The target is the tail fiber assembly protein from Morganella morganii, or possibly one domain of it.

Target sequence: MINGTVKKWVTDKAEQKASEIAAAEGQKQLLLAEAEQVIAMLERKIRLNMATDEDKAKLNEWEIYSVKMSDVDTSTAPDITWQVKP
Starting binder: MSIEEILEKMHETLRKMRKIVTENFKLVAQQKGGDSGKKLEILQFLQNQIKVLQSMIDKVRDLLDNQ

Co-folded model of the target and the binder:
Amino acid sequence: MINGTVKKWVTDKAEQKASEIAAAEGQKQLLLAEAEQVIAMLERKIRLNMATDEDKAKLNEWEIYSVKMSDVDTSTAPDITWQVKP
Amino acid sequence: MSIEEILEKMHETLRKMRKIVTENFKLVAQQKGGDSGKKLEILQFLQNQIKVLQSMIDKVRDLLDNQ
Repeated sequence: MINGTVKKWVTDKAEQKASEIAAAEGQKQLLLAEAEQVIAMLERKIRLNMATDEDKAKLNEWEIYSVKMSDVDTSTAPDITWQVKP
Repeated sequence: MSIEEILEKMHETLRKMRKIVTENFKLVAQQKGGDSGKKLEILQFLQNQIKVLQSMIDKVRDLLDNQ
């Protein structure tokens, strides 16, 4: 038996899920862009021979973070385990 | 306007609002605009408010169905 109201609100739940996925994608891309900026600055320091040992260790941490963040599955939104920033 | 008509109109309005929010999340993911972080915070707030209002409409609907 098909209820017109039930069909309409089932479509609404799918749209809500799509909205949550879109929100998670936005957050993921923002965090990845931040990581890229941090990594670029640390790489610049290394190229200019201005990096400390701490800067080199930070670069490694941020690169690992960036790779792990790129693998975050947003299809499970809103139940997402975000990576912790270095 | 009957209560049922009011609820349907509110439901449709929330659906339209959700579509607007979703489209703007997609724009943030493409990093369009100079203040993407602030825009993301505002969109997340709006998304949460839409979810709360939908929950309220659902609860009223359930009360009416139990009469």

Every verdict on binding here comes from a computed estimate of the interface, and the structures are modelled too; nothing has been measured.

Trial 1 makes two substitutions in the starting binder, Lys26Ser and Arg61Phe, and the pair ranks worse. Lys26, on the binder's first helix, only grazes target Ala22. Arg61, on the second helix, lies against target Trp9, which sits in a loop. Phenylalanine might look like a natural partner for tryptophan, but it gives up arginine's positive charge, and that may matter here. The model finds no reliable placement for the variant, so its new contacts can't be read. The starting design remains the incumbent.

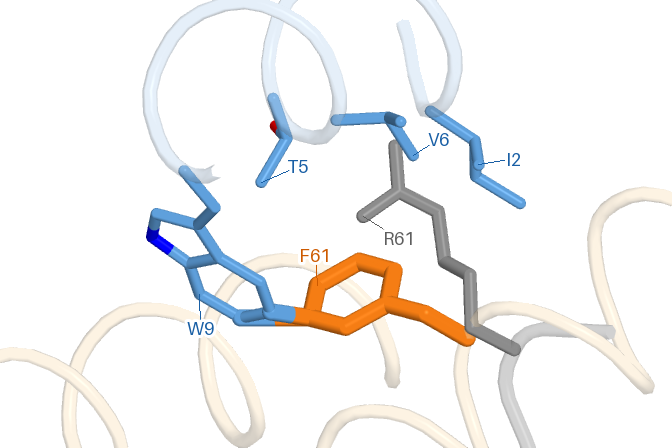
Close-up of Arg61Phe, with the old side chain in gray, the new one in orange and target residues Ile2, Thr5, Val6 and Trp9 in blue. In every panel, a dashed line is a polar contact in that particular model; a bond that most other predictions lack is treated as absent in the text.

Trial 2 tests Ala29Gln with Leu40Arg. Together they are predicted to bind far more weakly. In the incumbent, Ala29 on helix 1 rests against target Glu25, while Leu40 on helix 2 covers target Gly26, Gln27 and Leu30. A likely reason is that arginine puts a charge where leucine had offered a greasy surface to Leu30. The variant has no dependable pose, and the two changes can't be separated. The incumbent stays.

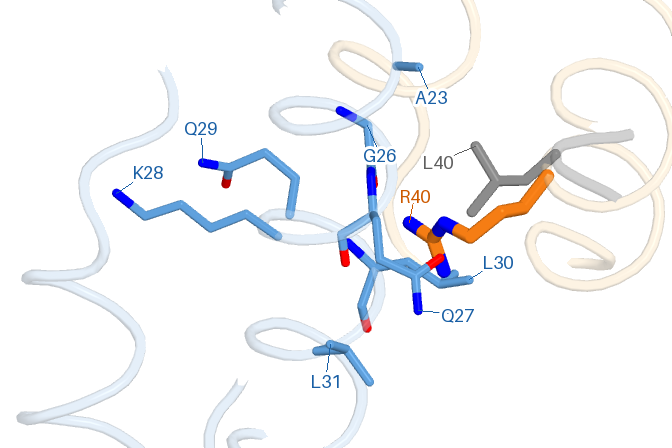
Close-up of Leu40Arg, the variant laid onto the earlier design's pose, with target residues Ala23, Gly26, Gln27, Lys28, Gln29, Leu30 and Leu31.

In trial 3 the substitutions are Lys26Val and Lys51Arg, and the result ranks worse than the incumbent. Lys51, on helix 2, forms a salt bridge with target Glu20. Arginine keeps the positive charge, so charge alone doesn't account for the drop. Lys26 again has little to lose, just a light touch on target Ala22. With no trustworthy pose for the variant, the contacts leave this result unexplained, and the incumbent is unchanged.

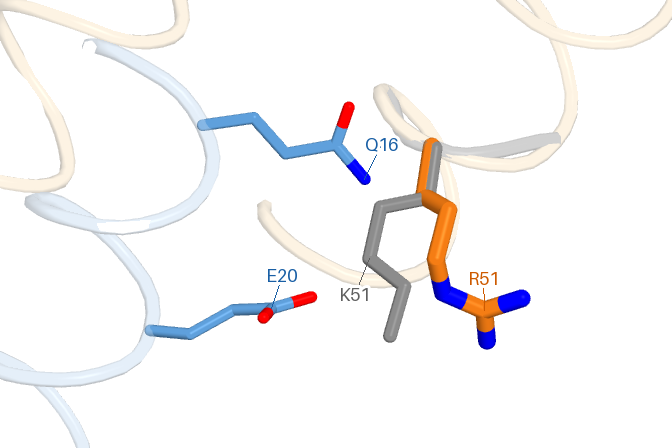
Close-up of Lys51Arg, the variant laid onto the earlier design's pose, with target residues Gln16 and Glu20.

Trial 4 pairs Arg18Lys with Lys51Val, and binding is predicted to be strongly impaired. Arg18, on helix 1, lies along target Glu15 and Ser19; Lys51 holds its salt bridge to target Glu20. Valine is uncharged and can't keep that bridge, which probably contributes. How much the milder arginine-to-lysine change adds is unknown, because the two arrive together and the variant's pose is unreliable. The incumbent stands.

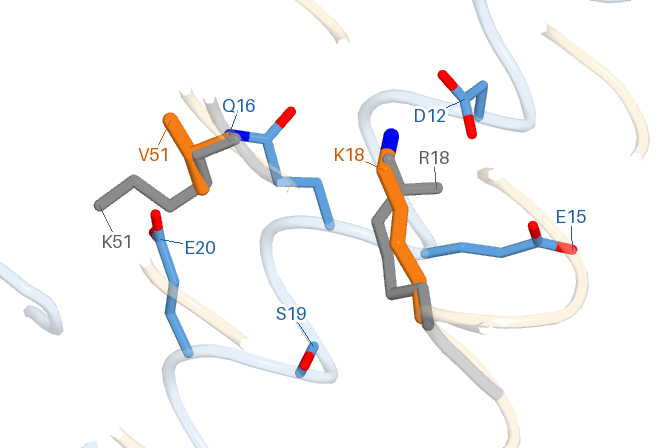
Close-up of Arg18Lys and Lys51Val, the variant laid onto the earlier design's pose, with target residues Asp12, Glu15, Gln16, Ser19 and Glu20.

Trial 5 combines Phe25Gln and Gly37Met. This version ranks far worse. Phe25, on helix 1, sits on target Ala22 and Ala23, a small, nonpolar stretch of helix. Gly37, on helix 2, has only a passing contact with target Leu30. Glutamine is polar and has no aromatic ring, so it is probably a poorer cover for the two alanines. Methionine's share can't be told apart, and the model is unsure where the variant sits. We keep the incumbent.

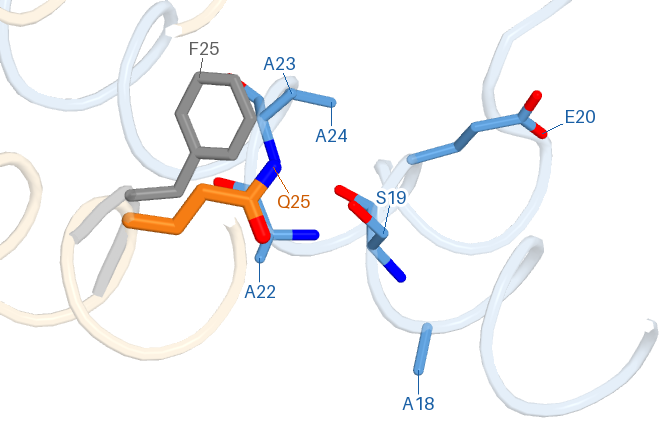
Close-up of Phe25Gln, the variant laid onto the earlier design's pose, with target residues Ala18, Ser19, Glu20, Ala22, Ala23 and Ala24.

For trial 6 the substitutions are Arg15Met and Arg61Tyr, which together are predicted to bind far more weakly. Arg15, on helix 1, makes a salt bridge with target Glu15, and Arg61 lies on target Trp9. Both replacements remove a positive charge, and methionine can't form the bridge to Glu15; that is the plainest candidate for the loss. No confident placement comes out for the variant, so the split between the two stays open. The incumbent holds.

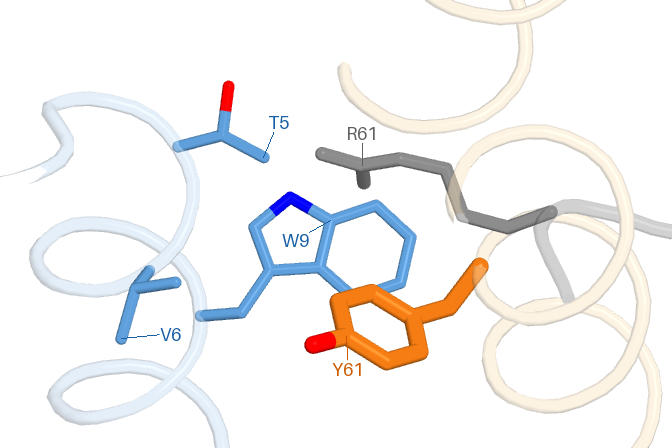
Close-up of Arg61Tyr, the variant laid onto the earlier design's pose, with target residues Thr5, Val6 and Trp9.

Trial 7 joins Phe25Gln to Arg61Glu, and the double variant ranks far worse. Before the change, Phe25 covers target Ala22 and Ala23, and Arg61 packs against target Trp9. Here the nonpolar cover is replaced by a polar group while the charge at position 61 is reversed. Either could hurt, and the trial doesn't say which does more. The variant's pose is again too uncertain to read, and the incumbent carries on.

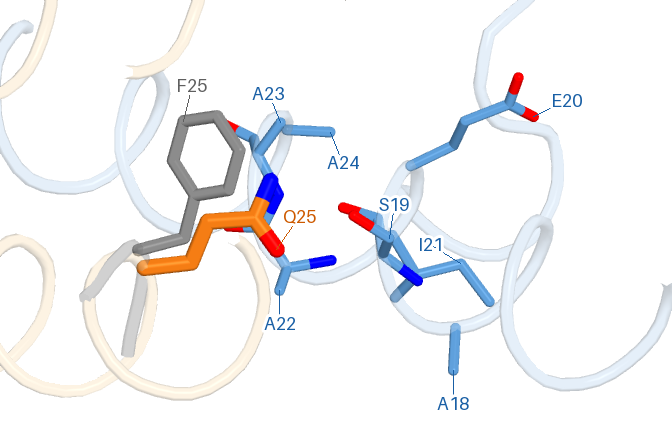
Close-up of Phe25Gln, the variant laid onto the earlier design's pose, with target residues Ala18, Ser19, Glu20, Ile21, Ala22, Ala23 and Ala24.

Trial 8 introduces Ala29Val and Gln31Leu, and the design ranks worse. Ala29 rests on target Glu25. Gln31, in the loop between the helices, has no lasting contact with the target. Valine is bulkier than alanine, so crowding near Glu25 is possible, though the variant's uncertain pose can't confirm it. Gln31Leu has no contact to lose, and its effect is unknown. The incumbent remains the starting design.

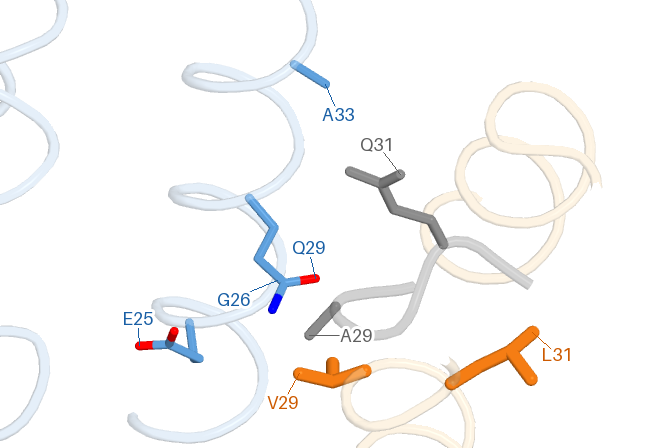
Close-up of Ala29Val and Gln31Leu, with target residues Glu25, Gly26, Gln29 and Ala33.

Trial 9 makes the substitutions Leu14Ala and Asp58Ile, and the new design is predicted to bind far more tightly. Asp58, on helix 2, had only brushed target Trp9; Ile58 now packs against it. A nonpolar side chain plausibly suits tryptophan's large aromatic surface better than a charged aspartate does. Position 14, on helix 1, has no steady target contact before or after, so its part in the gain can't be judged. Both substitutions are carried forward in a new incumbent.

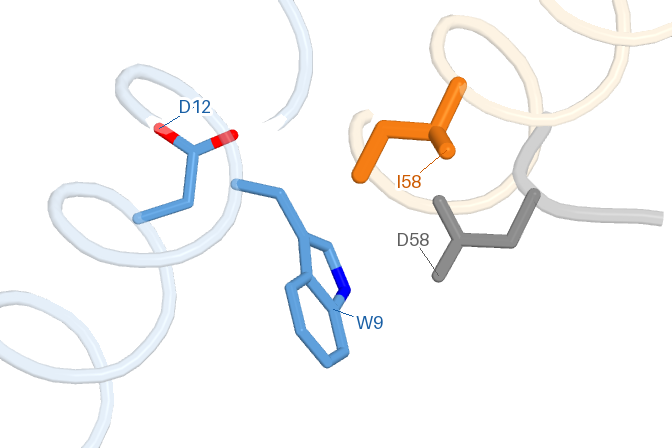
Close-up of Asp58Ile, with target residues Trp9 and Asp12.

Trial 10 starts from that design and adds Phe25Asn and Leu40His. The pair ranks far worse. Phe25 still covers target Ala22 and Ala23 in the incumbent, and Leu40 lies on target Gly26 and Gln27. Both replacements are more polar than what they replace, which probably weakens two nonpolar contacts at once. The model can't place the variant with confidence, and neither change is isolated. The incumbent keeps its place.

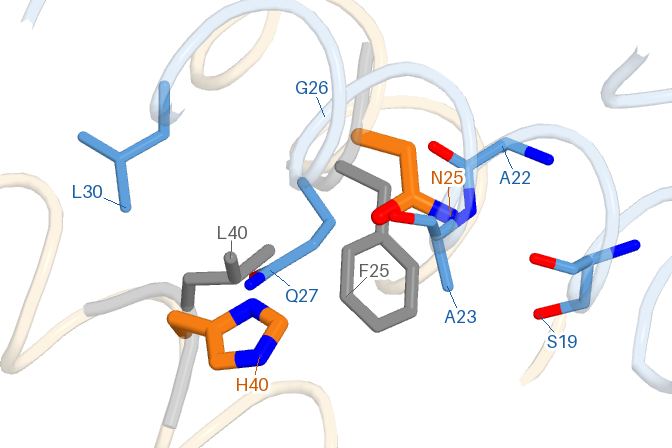
Close-up of Phe25Asn and Leu40His, the variant laid onto the earlier design's pose, with target residues Ser19, Ala22, Ala23, Gly26, Gln27 and Leu30.

Trial 11 brings His11Asn and Phe25Leu, and predicted binding drops sharply. This time the contacts can be compared. His11, on helix 1, had packed on target Lys8 and Asp12 and hydrogen-bonded to Asp12; Asn11 merely grazes Asp12. Leu25 still covers target Ala22 and Ala23. Arg15 gains a salt bridge to target Asp12, but Arg18 loses its hydrogen bond to target Gln16. The smaller asparagine's weaker hold is a reasonable suspect, although leucine's loss of the aromatic ring may also count. The incumbent is kept.

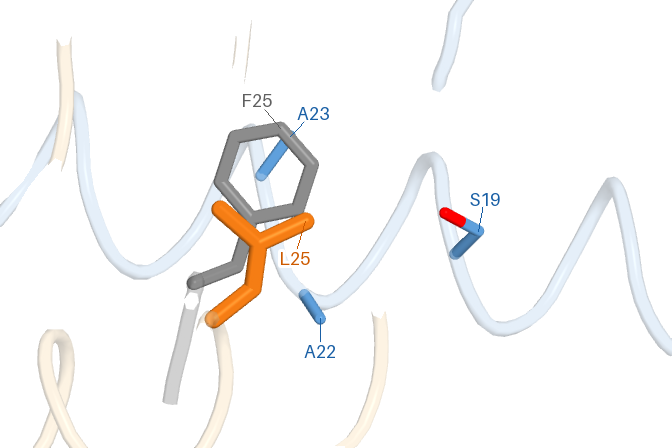
Close-up of Phe25Leu, with target residues Ser19, Ala22 and Ala23.

Trial 12 tries Lys32Pro together with Glu41Lys, and the design ranks better. Lys32, in the binder's loop, had no steady contact with the target, whereas Pro32 packs on target Gln29, Leu30 and Ala33. Its nonpolar ring is a sensible match for Leu30 and Ala33. Position 41, on helix 2, touches nothing on the target either way. Elsewhere, Glu4 gains a salt bridge with target Lys8, and Glu8 now packs on target Trp9. The gain belongs to the pair, and both substitutions join the incumbent.

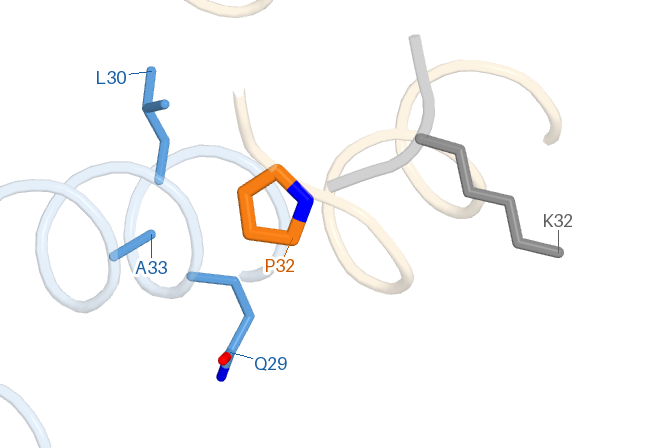
Close-up of Lys32Pro, the old binder laid onto the new pose, with target residues Gln29, Leu30 and Ala33.

Trial 13 applies Phe25Leu and Leu40Phe to the updated incumbent. The result is predicted to bind far more weakly. Locally, little seems wrong: Leu25 still covers target Ala22 and Ala23, and Phe40 keeps leucine's contacts while adding target Ala23. Farther away, Glu4 loses its salt bridge with target Lys8, and Glu8 comes off target Trp9. The larger Phe40 may shift how the helices sit, but these contacts don't fully explain so large a fall. The incumbent is unchanged.

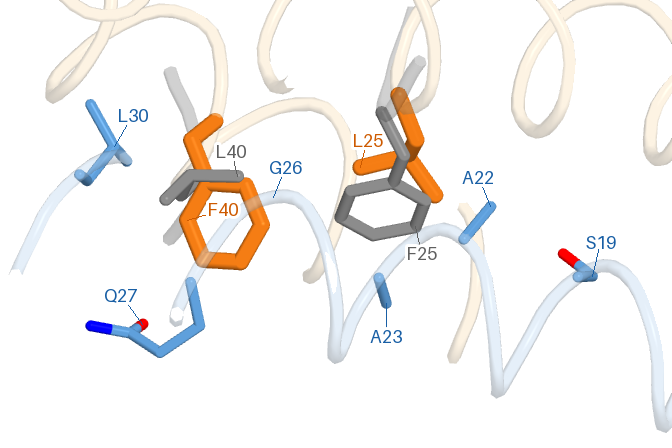
Close-up of Leu40Phe and Phe25Leu, with target residues Ser19, Ala22, Ala23, Gly26, Gln27 and Leu30.

Trial 14 sets His11Leu beside Ala29Gln, and this version ranks far worse. His11 packs on target Trp9 and Asp12 and hydrogen-bonds to Asp12. Leucine's side chain can't make that hydrogen bond, a likely part of the cost. Ala29, resting on target Glu25 and Gln29, gives way to a much longer side chain, which may not fit as well. The variant's pose is not dependable, so the balance between them is unknown. The incumbent stays.

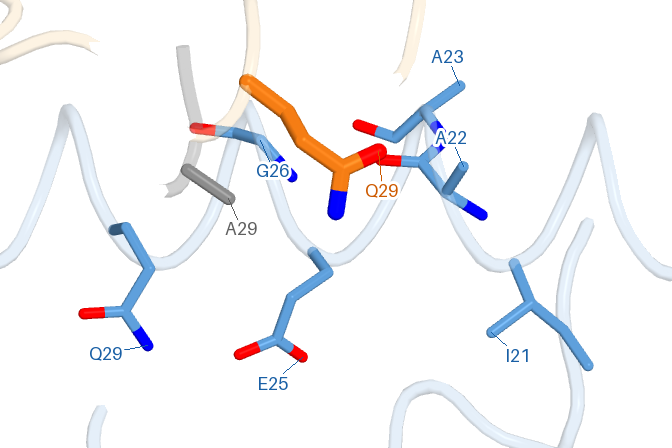
Close-up of Ala29Gln, the variant laid onto the earlier design's pose, with target residues Ile21, Ala22, Ala23, Glu25, Gly26 and Gln29.

Trial 15 carries His11Lys and Phe25Gln, and binding is predicted to be severely impaired. Lysine might have been expected to suit the negative charge of target Asp12, but any such benefit doesn't rescue the pair. At position 25, polar glutamine again replaces the ring that covers target Ala22 and Ala23, the likelier source of trouble. No reliable pose is available to test that, and the incumbent remains.

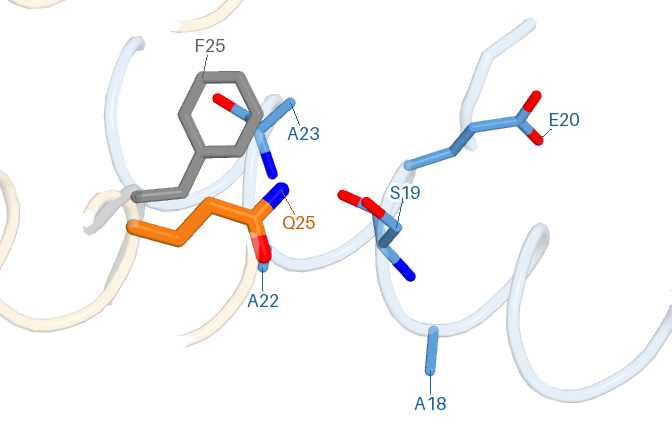
Close-up of Phe25Gln, the variant laid onto the earlier design's pose, with target residues Ala18, Ser19, Glu20, Ala22 and Ala23.

Trial 16 substitutes Phe25Lys and Gln54Tyr, and the design ranks far worse. Gln54, on helix 2, has only a faint contact with target Asp12, so it has little to give up. Phe25 has more at stake, and lysine would set a charge against the nonpolar Ala22 and Ala23 of the target. That is the simpler reading, though the tyrosine isn't cleared, and the variant's position is unsettled. The incumbent goes on.

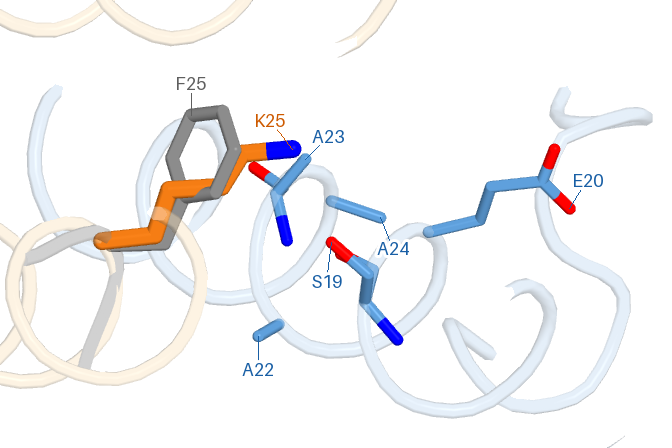
Close-up of Phe25Lys, the variant laid onto the earlier design's pose, with target residues Ser19, Glu20, Ala22, Ala23 and Ala24.

Trial 17 exchanges one basic residue for another twice, Arg18Lys and Lys26Arg, and the outcome ranks worse. Arg18 had a salt bridge to target Glu15 and a hydrogen bond to target Gln16. Lys18 keeps the hydrogen bond but loses the salt bridge. Arg26 only skims target Ala18 and Ala22. Glu4 and Glu8 also lose their salt bridges to target Lys8. Fewer charge pairs is a fair reason for the decline, with the two changes still entangled. The incumbent is retained.

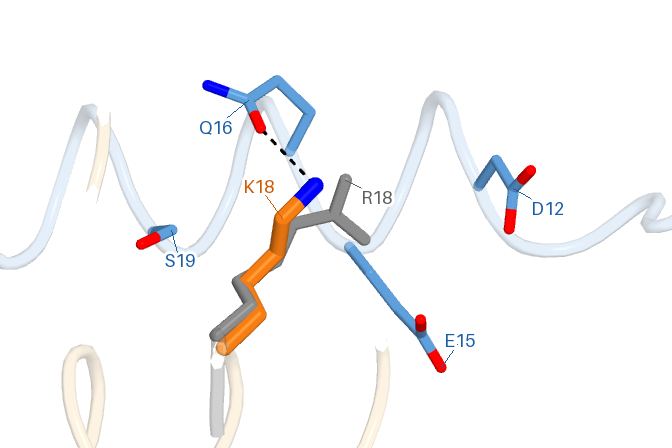
Close-up of Arg18Lys, with target residues Asp12, Glu15, Gln16 and Ser19.

The best design overall is therefore the one from trial 12, which carries Leu14Ala, Asp58Ile, Lys32Pro and Glu41Lys and is predicted to bind far more tightly than the start.

Best binder: MSIEEILEKMHETARKMRKIVTENFKLVAQQPGGDSGKKLKILQFLQNQIKVLQSMIIKVRDLLDNQ

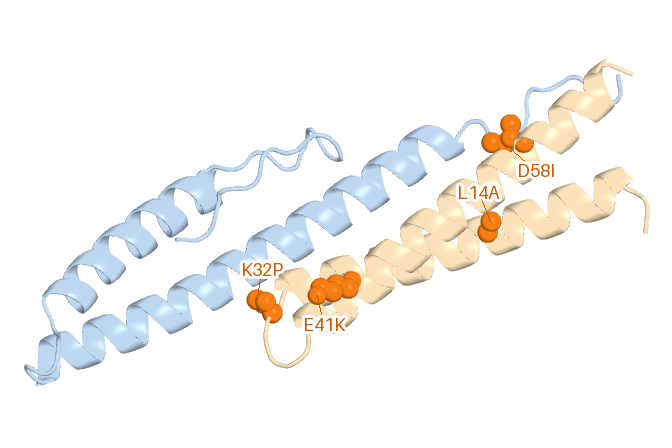
The whole final complex, with the target in pale blue, the binder in pale orange, and the side chains that differ from the start as orange spheres.

So what does this target want? The predictions favor a binder that meets its helix with nonpolar cover flanked by well-placed charges. At position 25, phenylalanine over target Ala22 and Ala23 is favored: glutamine, asparagine, lysine and even leucine all appear in designs that rank far worse, though always with a partner. At position 40, leucine is the safe choice; arginine, histidine and phenylalanine all come with large losses. Position 29 seems to want something small, since valine and glutamine both accompany declines.

Around target Trp9, isoleucine at 58 and arginine at 61 look favorable, and swapping that arginine for an aromatic or acidic residue is best avoided. Histidine at 11 is worth keeping for target Asp12. Acidic residues at 4 and 8 suit target Lys8, while basic ones at 15, 18 and 51 face target Glu15 and Glu20. Arginine at 18 looks preferable to lysine, and lysine at 51 to arginine or valine. In the loop, proline at 32 adds useful nonpolar contact.

Nearly every one of these lessons comes from paired substitutions, so each is a lean, not a proof. Testing the changes singly would show which ones matter.